The surface covered by the nanobody was largely hydrophobic. On the target, a DUF7053 domain-containing protein from Hypocreomycetidae, it comprised a loop bearing leucines and a tryptophan, the neighbouring strands with a methionine on a second loop, and a helix face lined with leucine and valine. Every structure and every judgement of binding below came from computation, with no experimental measurement behind it.

Target sequence: MSMFNTTAELQHKTPIPAGIPPSRGIELLRNHEFFIQCDPHMIKYELTATSSPEPTIPEERQQVATAPPKCYHVTDKVHALPAGLWDSDIKSTYEFIDIEKGVFVRIRSPMSTTMETIWQIQEAEDGSYELVEDIVIKCSRLLVGVVKNTCEAGWQGIHEKMVAKLQEA

Starting nanobody: QVQLQESGGGLVQAGGSLRLSCVASGRILDLYLDVWFRQAPGKERKFVAAINDDRTKLAESVKGRFTISRDNAKNTVHLQMNSLKPEDTAVYYCHSVLIFGGEQYWGKGTQVTVSS

Co-folded model of the target and the binder:
Amino acid sequence: MSMFNTTAELQHKTPIPAGIPPSRGIELLRNHEFFIQCDPHMIKYELTATSSPEPTIPEERQQVATAPPKCYHVTDKVHALPAGLWDSDIKSTYEFIDIEKGVFVRIRSPMSTTMETIWQIQEAEDGSYELVEDIVIKCSRLLVGVVKNTCEAGWQGIHEKMVAKLQEA
Amino acid sequence: QVQLQESGGGLVQAGGSLRLSCVASGRILDLYLDVWFRQAPGKERKFVAAINDDRTKLAESVKGRFTISRDNAKNTVHLQMNSLKPEDTAVYYCHSVLIFGGEQYWGKGTQVTVSS
Repeated sequence: MSMFNTTAELQHKTPIPAGIPPSRGIELLRNHEFFIQCDPHMIKYELTATSSPEPTIPEERQQVATAPPKCYHVTDKVHALPAGLWDSDIKSTYEFIDIEKGVFVRIRSPMSTTMETIWQIQEAEDGSYELVEDIVIKCSRLLVGVVKNTCEAGWQGIHEKMVAKLQEA
Repeated sequence: QVQLQESGGGLVQAGGSLRLSCVASGRILDLYLDVWFRQAPGKERKFVAAINDDRTKLAESVKGRFTISRDNAKNTVHLQMNSLKPEDTAVYYCHSVLIFGGEQYWGKGTQVTVSS
């Protein structure tokens, strides 16, 4: 009756302030450890052996890897109840593959949830640059609403951290 | 949408037992932390017990007397309350929190009254 997985797509864009070269944005996106640290719930991460089979970018995303993949184990802490009454660790695997204008990242989370995101620096119609994330969520039909809502609640904070980092001397 | 319905409350003499149930609908049980809180008249809600697929936790004031369990097949959470004391008199609330954070739900509560 129910499918194992369903797919949802999201896109978020944030303007990059004038005077920041796009190459700095691309370099930041390829800084995998900084990327991981943008997650406000992350408490630790470690570089691990490359996943087996070796991670690839799905062909339909039309992106070409520019470097070998790098993989991390990442632990988030969730405060389900206040005052430390109930805390849980959530472990995920991050698979990074650098691309021409940024990075592809696949996050594998509990309950067979996968997010495949392309992060790029793109030129807008007015000649300015934007930080663009194109997200594909793959998860149980029963989870997809929750995962989408979590992404929609958190993306602006993550983008703000990235832009703030770009503005540092 | 998650909905929680408590039952099993009532009047009981001190030293007696009650079993509370909370039936959840509209959710996958193993994605949620299930919690019992209670609120005595004029007091703040206080934590009683919590359970997920991994572990349980009980408030110190009820350890040894209360047990929390859940039946995933029936989407039901139970609170077994033994050796009840007048201090256990309260409205007991079922509460569910998504394990990834963000979503949380409350039941309407069920009254437990323990007479001396």

Residues were numbered sequentially along each chain, without an antibody numbering scheme. In the starting model, the nanobody's Leu33, Val35, Phe37 and Phe47 surrounded target Leu81, while Leu33 and the CDR2 residues Ala50, Asn52, Arg55 and Lys57 enclosed target Trp86. Ile28 and Leu31 of CDR1 and Leu98 of CDR3 reached the target helix. This design served as the current lead until a variant surpassed it.

The first round mutated asparagine 52 to phenylalanine, lysine 57 to leucine and glutamate 103 to tyrosine, and the variant was predicted to bind far worse. It could not be placed reliably on the target. Asn52 and Lys57 had both flanked target Trp86, whereas Glu103 only grazed the helix. Leucine cannot make the hydrogen bond that Lys57 formed with the backbone of target Leu85, which may have contributed.

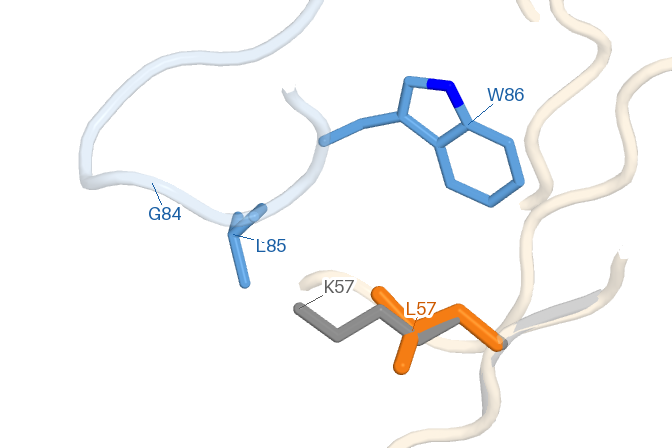
Lysine 57 to leucine, overlaid on the earlier pose near target Gly84, Leu85 and Trp86, with the old side chain gray, the new one orange and target residues blue. Here and below, any dashes link polar atoms that lie close in one sampled model; the text counts only contacts that most of the models share.

Round two combined isoleucine 28 to valine, alanine 50 to glutamate and leucine 98 to serine, and came out far behind in the prediction. The original residues had touched target Leu142, Trp86 and Val146, respectively. No dependable complex emerged, plausibly because two nonpolar side chains shrank while a charge was placed against the tryptophan.

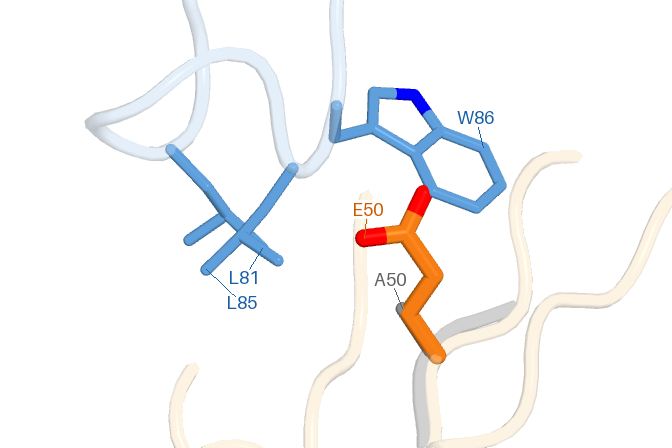
Alanine 50 to glutamate, overlaid on the earlier pose near target Leu81, Leu85 and Trp86.

In round three, alanine 50 to proline with phenylalanine 100 to isoleucine was expected to hurt badly, leaving the binding mode uncertain. Phe100 had only brushed target Val78, Ile90, Pro110 and Met111. Proline lacks a backbone amide hydrogen and might have distorted the strand beneath target Trp86, although its effect was not isolated.

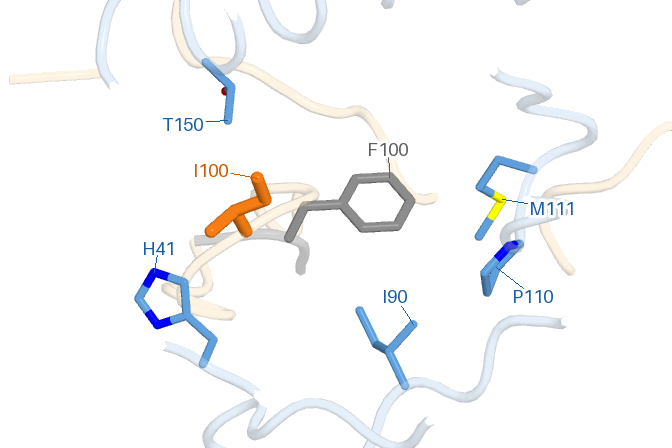
Phenylalanine 100 to isoleucine, with target Ile90, Pro110 and Met111.

Round four changed leucine 31 to isoleucine and valine 97 to alanine, and predicted binding stayed about the same. Ile31 preserved the contacts with target Met111 and Leu143. The shorter Ala97 drew back from target Ala80, while the nanobody's Phe100 settled against target Ile90, perhaps in compensation. The starting design remained the current lead.

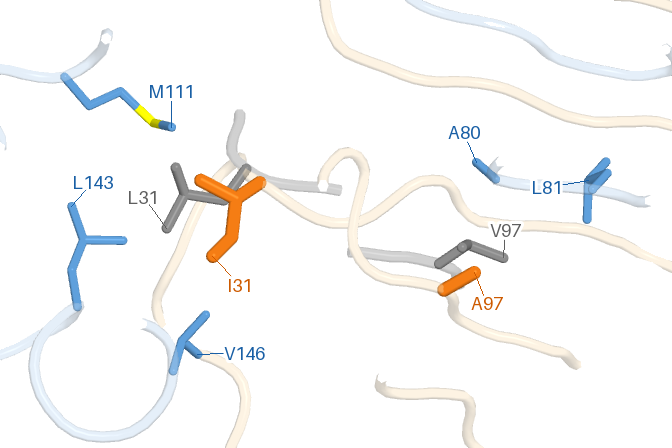
Leucine 31 to isoleucine and valine 97 to alanine, with target Ala80, Met111 and Leu143.

With alanine 50 to phenylalanine, asparagine 52 to valine and leucine 98 to tryptophan in round five, the modelled interface deteriorated. The variant's position was too uncertain to assign contacts. Large rings had replaced smaller side chains facing target Trp86 and Val146, so crowding was a possible cause.

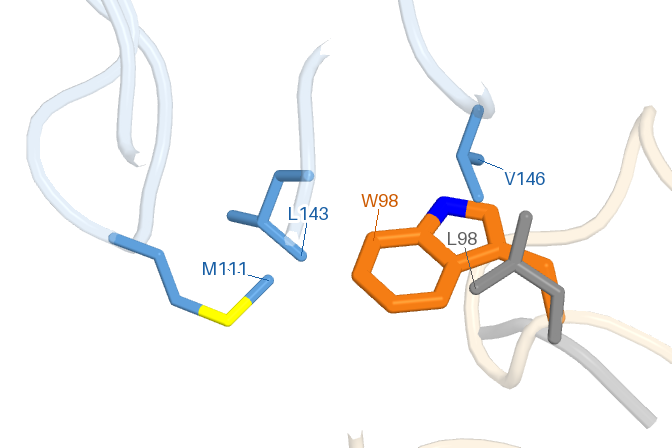
Leucine 98 to tryptophan, with target Met111, Leu143 and Val146.

Round six paired alanine 50 to proline with lysine 57 to threonine and was predicted to impair binding severely. No trustworthy pose was found. Besides any strain from proline, threonine was probably too short to reach the backbone of target Leu85 or to lie along Trp86 as the lysine had.

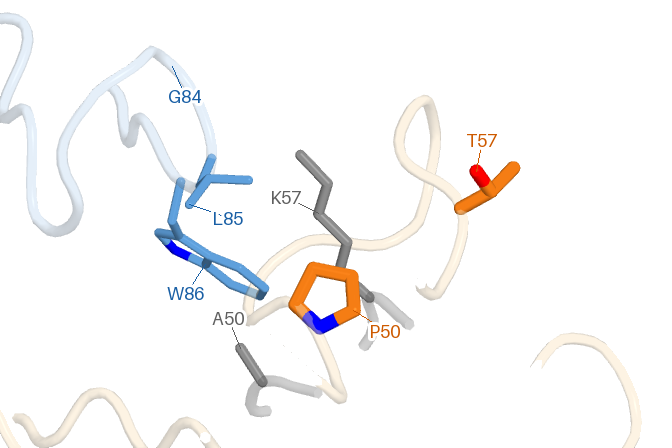
Lysine 57 to threonine and alanine 50 to proline, overlaid on the earlier pose near target Leu85 and Trp86.

Leucine 31 to tryptophan, leucine 33 to glycine and arginine 55 to leucine, tested in round seven, were together predicted to bind far worse. Although the complex could not be modelled with confidence, the old contacts suggested several liabilities. Glycine removed a side chain bridging target Leu81 and Trp86, leucine could not replace the hydrogen bond from Arg55 to the backbone of target Asp87, and tryptophan added bulk beside target Met111 and Leu143.

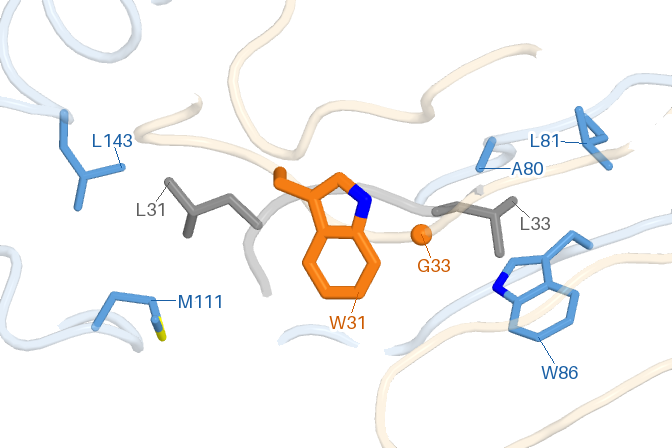
Leucine 31 to tryptophan and leucine 33 to glycine, overlaid on the earlier pose near target Leu81, Trp86, Met111 and Leu143.

Round eight took alanine 50 to serine and arginine 55 to tryptophan, and the variant fell far behind in the prediction, without a well-defined pose. Both positions had bordered target Trp86. Serine added polarity to a nonpolar contact, and a rigid indole was unlikely to reproduce the arginine's reach to the backbone of target Asp87.

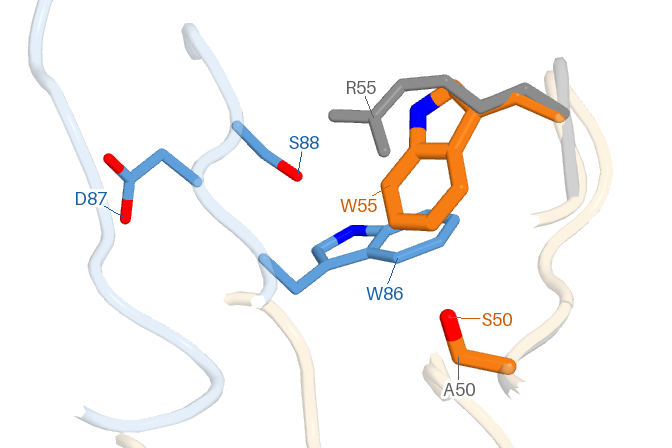
Arginine 55 to tryptophan and alanine 50 to serine, overlaid on the earlier pose near target Trp86, Asp87 and Ser88.

In round nine, leucine 31 to lysine and leucine 98 to phenylalanine left predicted binding essentially unchanged. Lys31 kept target Met111 but lost Leu143, while Phe98 spread from target Val146 to both of them. The nanobody's Leu29 also met target Leu143, and its Phe100 met target Ile90 and Pro110. The added contacts brought no net advantage, and neither mutation was retained.

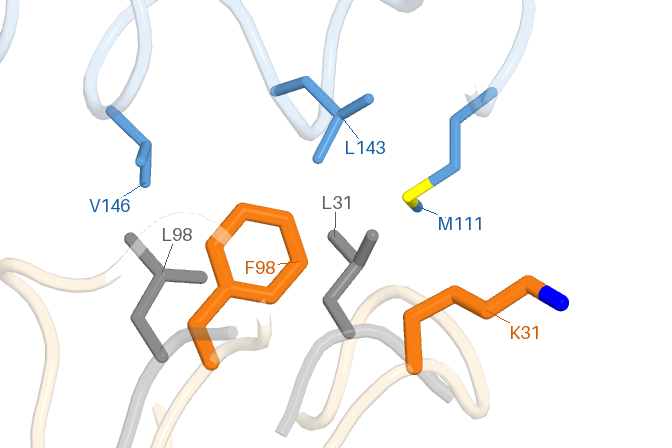
Leucine 98 to phenylalanine and leucine 31 to lysine, with target Met111, Leu143 and Val146.

Round ten, asparagine 52 to leucine with arginine 55 to asparagine, was expected to hurt and gave no reliable placement. Both original residues had rested against target Trp86. Asparagine can donate hydrogen bonds, but it was probably too short to substitute for arginine at the backbone of target Asp87.

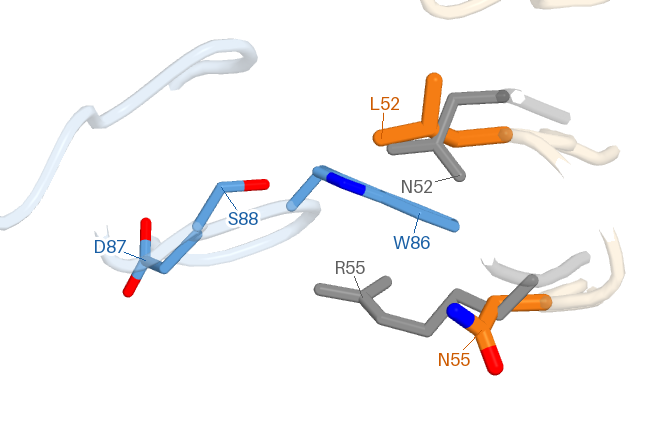
Arginine 55 to asparagine and asparagine 52 to leucine, with target Trp86, Asp87 and Ser88.

Round eleven mutated phenylalanine 100 to glycine and glycine 101 to leucine in CDR3, and the modelled interface improved. Position 100 remained marginal, but Leu101, in place of a glycine that had merely skimmed target Val78, lay against Val146 and Val147 of the target helix and formed a backbone hydrogen bond to its Thr150. The nanobody's Glu103 also closed on target Val146. Burial of the helix valines was a likely source of the gain, although the glycine may have helped the loop rearrange. Both mutations entered the current lead.

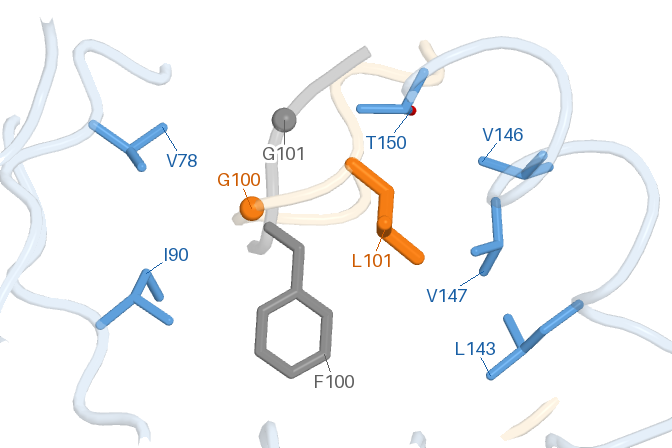
Glycine 101 to leucine and phenylalanine 100 to glycine, with the old binder overlaid on the new pose near target Ile90, Val146, Val147 and Thr150.

In round twelve, isoleucine 28 to alanine, leucine 29 to lysine and leucine 31 to glycine came out ahead in the prediction. Ala28 kept target Leu143 but released Leu142, Lys29 had no persistent partner, and Gly31 scarcely reached target Met111. As CDR1 gave up these contacts, the nanobody's Leu98 gained target Leu143 and its Leu101 packed against target Thr150. A less bulky CDR1 may have let CDR3 sit more closely on the helix. All three mutations were carried forward.

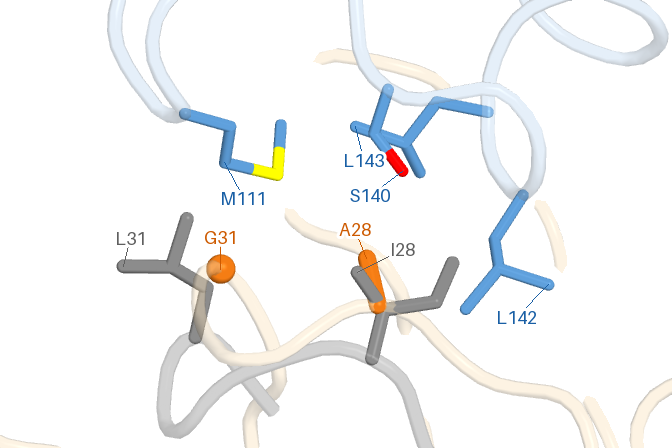
Isoleucine 28 to alanine and leucine 31 to glycine, with target Met111, Leu142 and Leu143.

Round thirteen introduced valine 35 to isoleucine and leucine 98 to tryptophan, which were predicted to impair binding greatly. The pose became uncertain. Val35 had touched target Leu81, and Leu98 by then fitted among target Met111, Leu143 and Val146. Either enlargement could have overfilled its site, even though phenylalanine had earlier been accommodated at position 98.

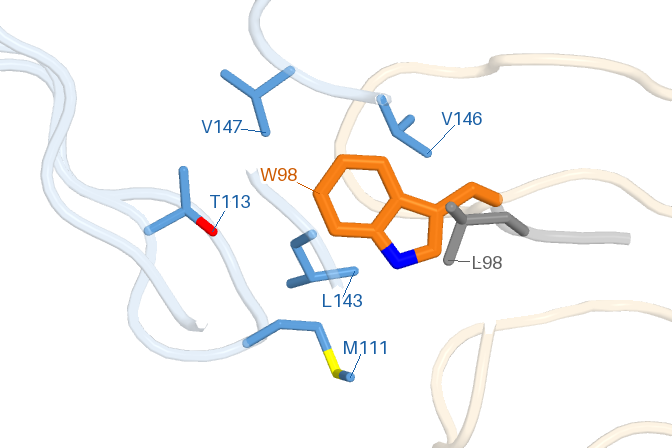
Leucine 98 to tryptophan, with target Met111, Leu143 and Val146.

After aspartate 30 to serine and leucine 101 to phenylalanine in round fourteen, the nanobody was predicted to bind worse. Position 30 stayed at the fringe of target Met111. Phe101 retained target Val146, Val147 and Thr150, added Met111 and made a backbone hydrogen bond to Thr150, so the contacts did not explain the decline.

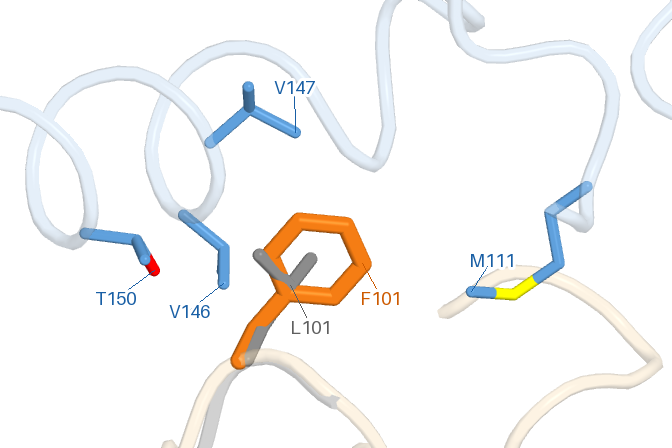
Leucine 101 to phenylalanine, with target Met111, Val146, Val147 and Thr150.

Round fifteen exchanged glycine 26 to tyrosine and tyrosine 105 to valine, and the modelled interface deteriorated. Tyr26 turned a glancing approach to target Leu142 into a firm contact, while Val105 lost the tyrosine's light touch on target Val146. The nanobody's Leu101 traded target Thr150 for Met111, suggesting that changes at the rim had shifted CDR3 unfavorably.

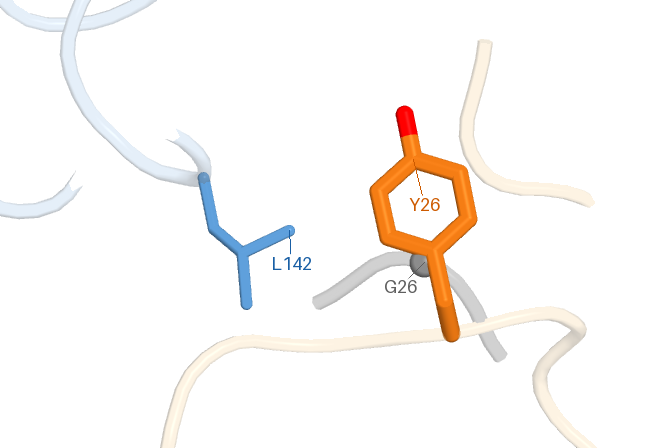
Glycine 26 to tyrosine, with target Leu142.

In round sixteen, leucine 33 to asparagine, isoleucine 99 to glycine and tyrosine 105 to asparagine were expected to hurt substantially, and no credible complex was obtained. Leu33 had spanned target Leu81 and Trp86, Ile99 had covered target Ile90, and Tyr105 had been peripheral. Putting a polar amide and a glycine at the two hydrophobic contacts probably left those target side chains poorly covered.

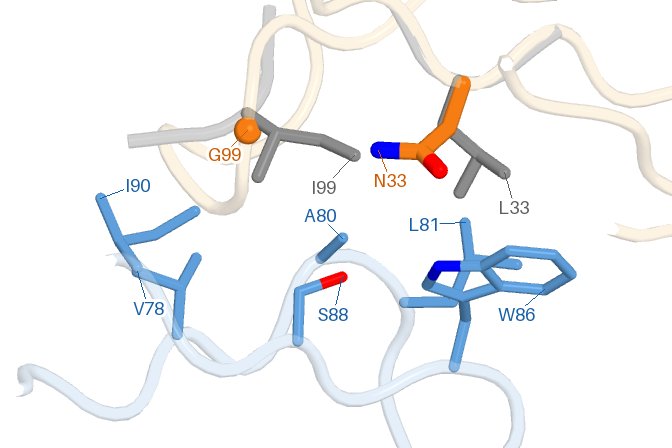
Leucine 33 to asparagine and isoleucine 99 to glycine, overlaid on the earlier pose near target Leu81, Trp86 and Ile90.

Round seventeen mutated asparagine 52 to glutamine and glycine 100 to leucine, and the pair was predicted to improve binding. One methylene longer than asparagine, Gln52 still lay against target Trp86 but also hydrogen-bonded to it and to target Ser88. Leu100 covered target Ile90 and Thr113, which the glycine had not, and the nanobody's Ile99 gained target Ser88. These additions apparently outweighed Ala28 leaving target Leu143 and Leu98 leaving target Val146. Both mutations joined the current lead, their separate contributions unresolved.

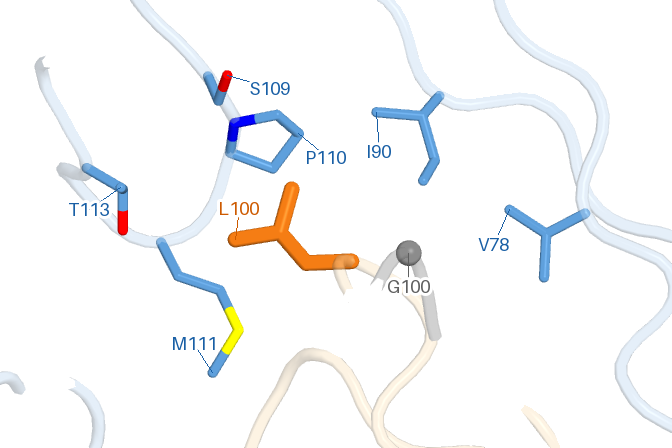
Glycine 100 to leucine, with target Val78, Ile90 and Thr113.

Round eighteen, tyrosine 32 to arginine with leucine 101 to isoleucine, came out far behind in the prediction. Arg32 lost the tyrosine's faint contacts with target Met111 and Leu143, and Ile101 held target Val146 but not Val147 or Thr150. Although Ile99 gained target Val78, the nanobody's Phe37, Val97 and Leu98 parted from target Leu81, Ala80 and Leu143, respectively. Isoleucine branches nearer the backbone and may have fitted the helix poorly, but the new charge could also have contributed.

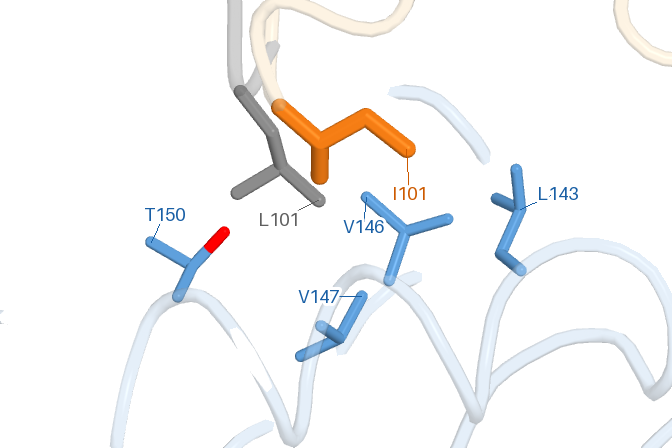
Leucine 101 to isoleucine, with target Val146, Val147 and Thr150.

The best design overall was that of round seventeen, carrying Ala28, Lys29, Gly31, Gln52, Leu100 and Leu101. Its interface was modelled with confidence, and it was predicted to bind far better than the starting nanobody.

Final nanobody: QVQLQESGGGLVQAGGSLRLSCVASGRAKDGYLDVWFRQAPGKERKFVAAIQDDRTKLAESVKGRFTISRDNAKNTVHLQMNSLKPEDTAVYYCHSVLILLGEQYWGKGTQVTVSS

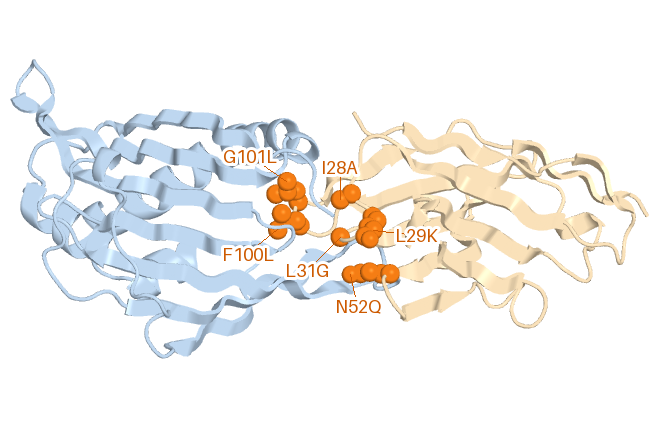
The final complex, with the target pale blue, the nanobody pale orange and the side chains that differ from the start as orange spheres.

Taken together, the predictions favored a close enclosure of the target's Leu81 and Trp86 loop. The nanobody supplied this through hydrophobic side chains at 33, 35, 37 and 47, alanine at 50, glutamine as a hydrogen-bonding partner at 52, and the long Arg55 and Lys57 reaching the target backbone. They also favored aliphatic residues across CDR3: Val97 at target Ala80, Leu98 at target Met111 and Leu143, Ile99 and Leu100 over target Ile90, and Leu101 on target Val146, Val147 and Thr150. With Leu101 in place, small residues at 28 and 31 were preferred, alongside lysine at 29.

Because mutations were always made in groups, the warnings applied to combinations. The predictions disfavored every variant that replaced Leu33, Ala50, Arg55 or Lys57, or that carried a nonpolar residue at 52, tryptophan or serine at 98, or phenylalanine or isoleucine at 101. What they favored on this target was medium-sized aliphatic side chains over its strands and helix, with hydrogen bonds preserved around its tryptophan.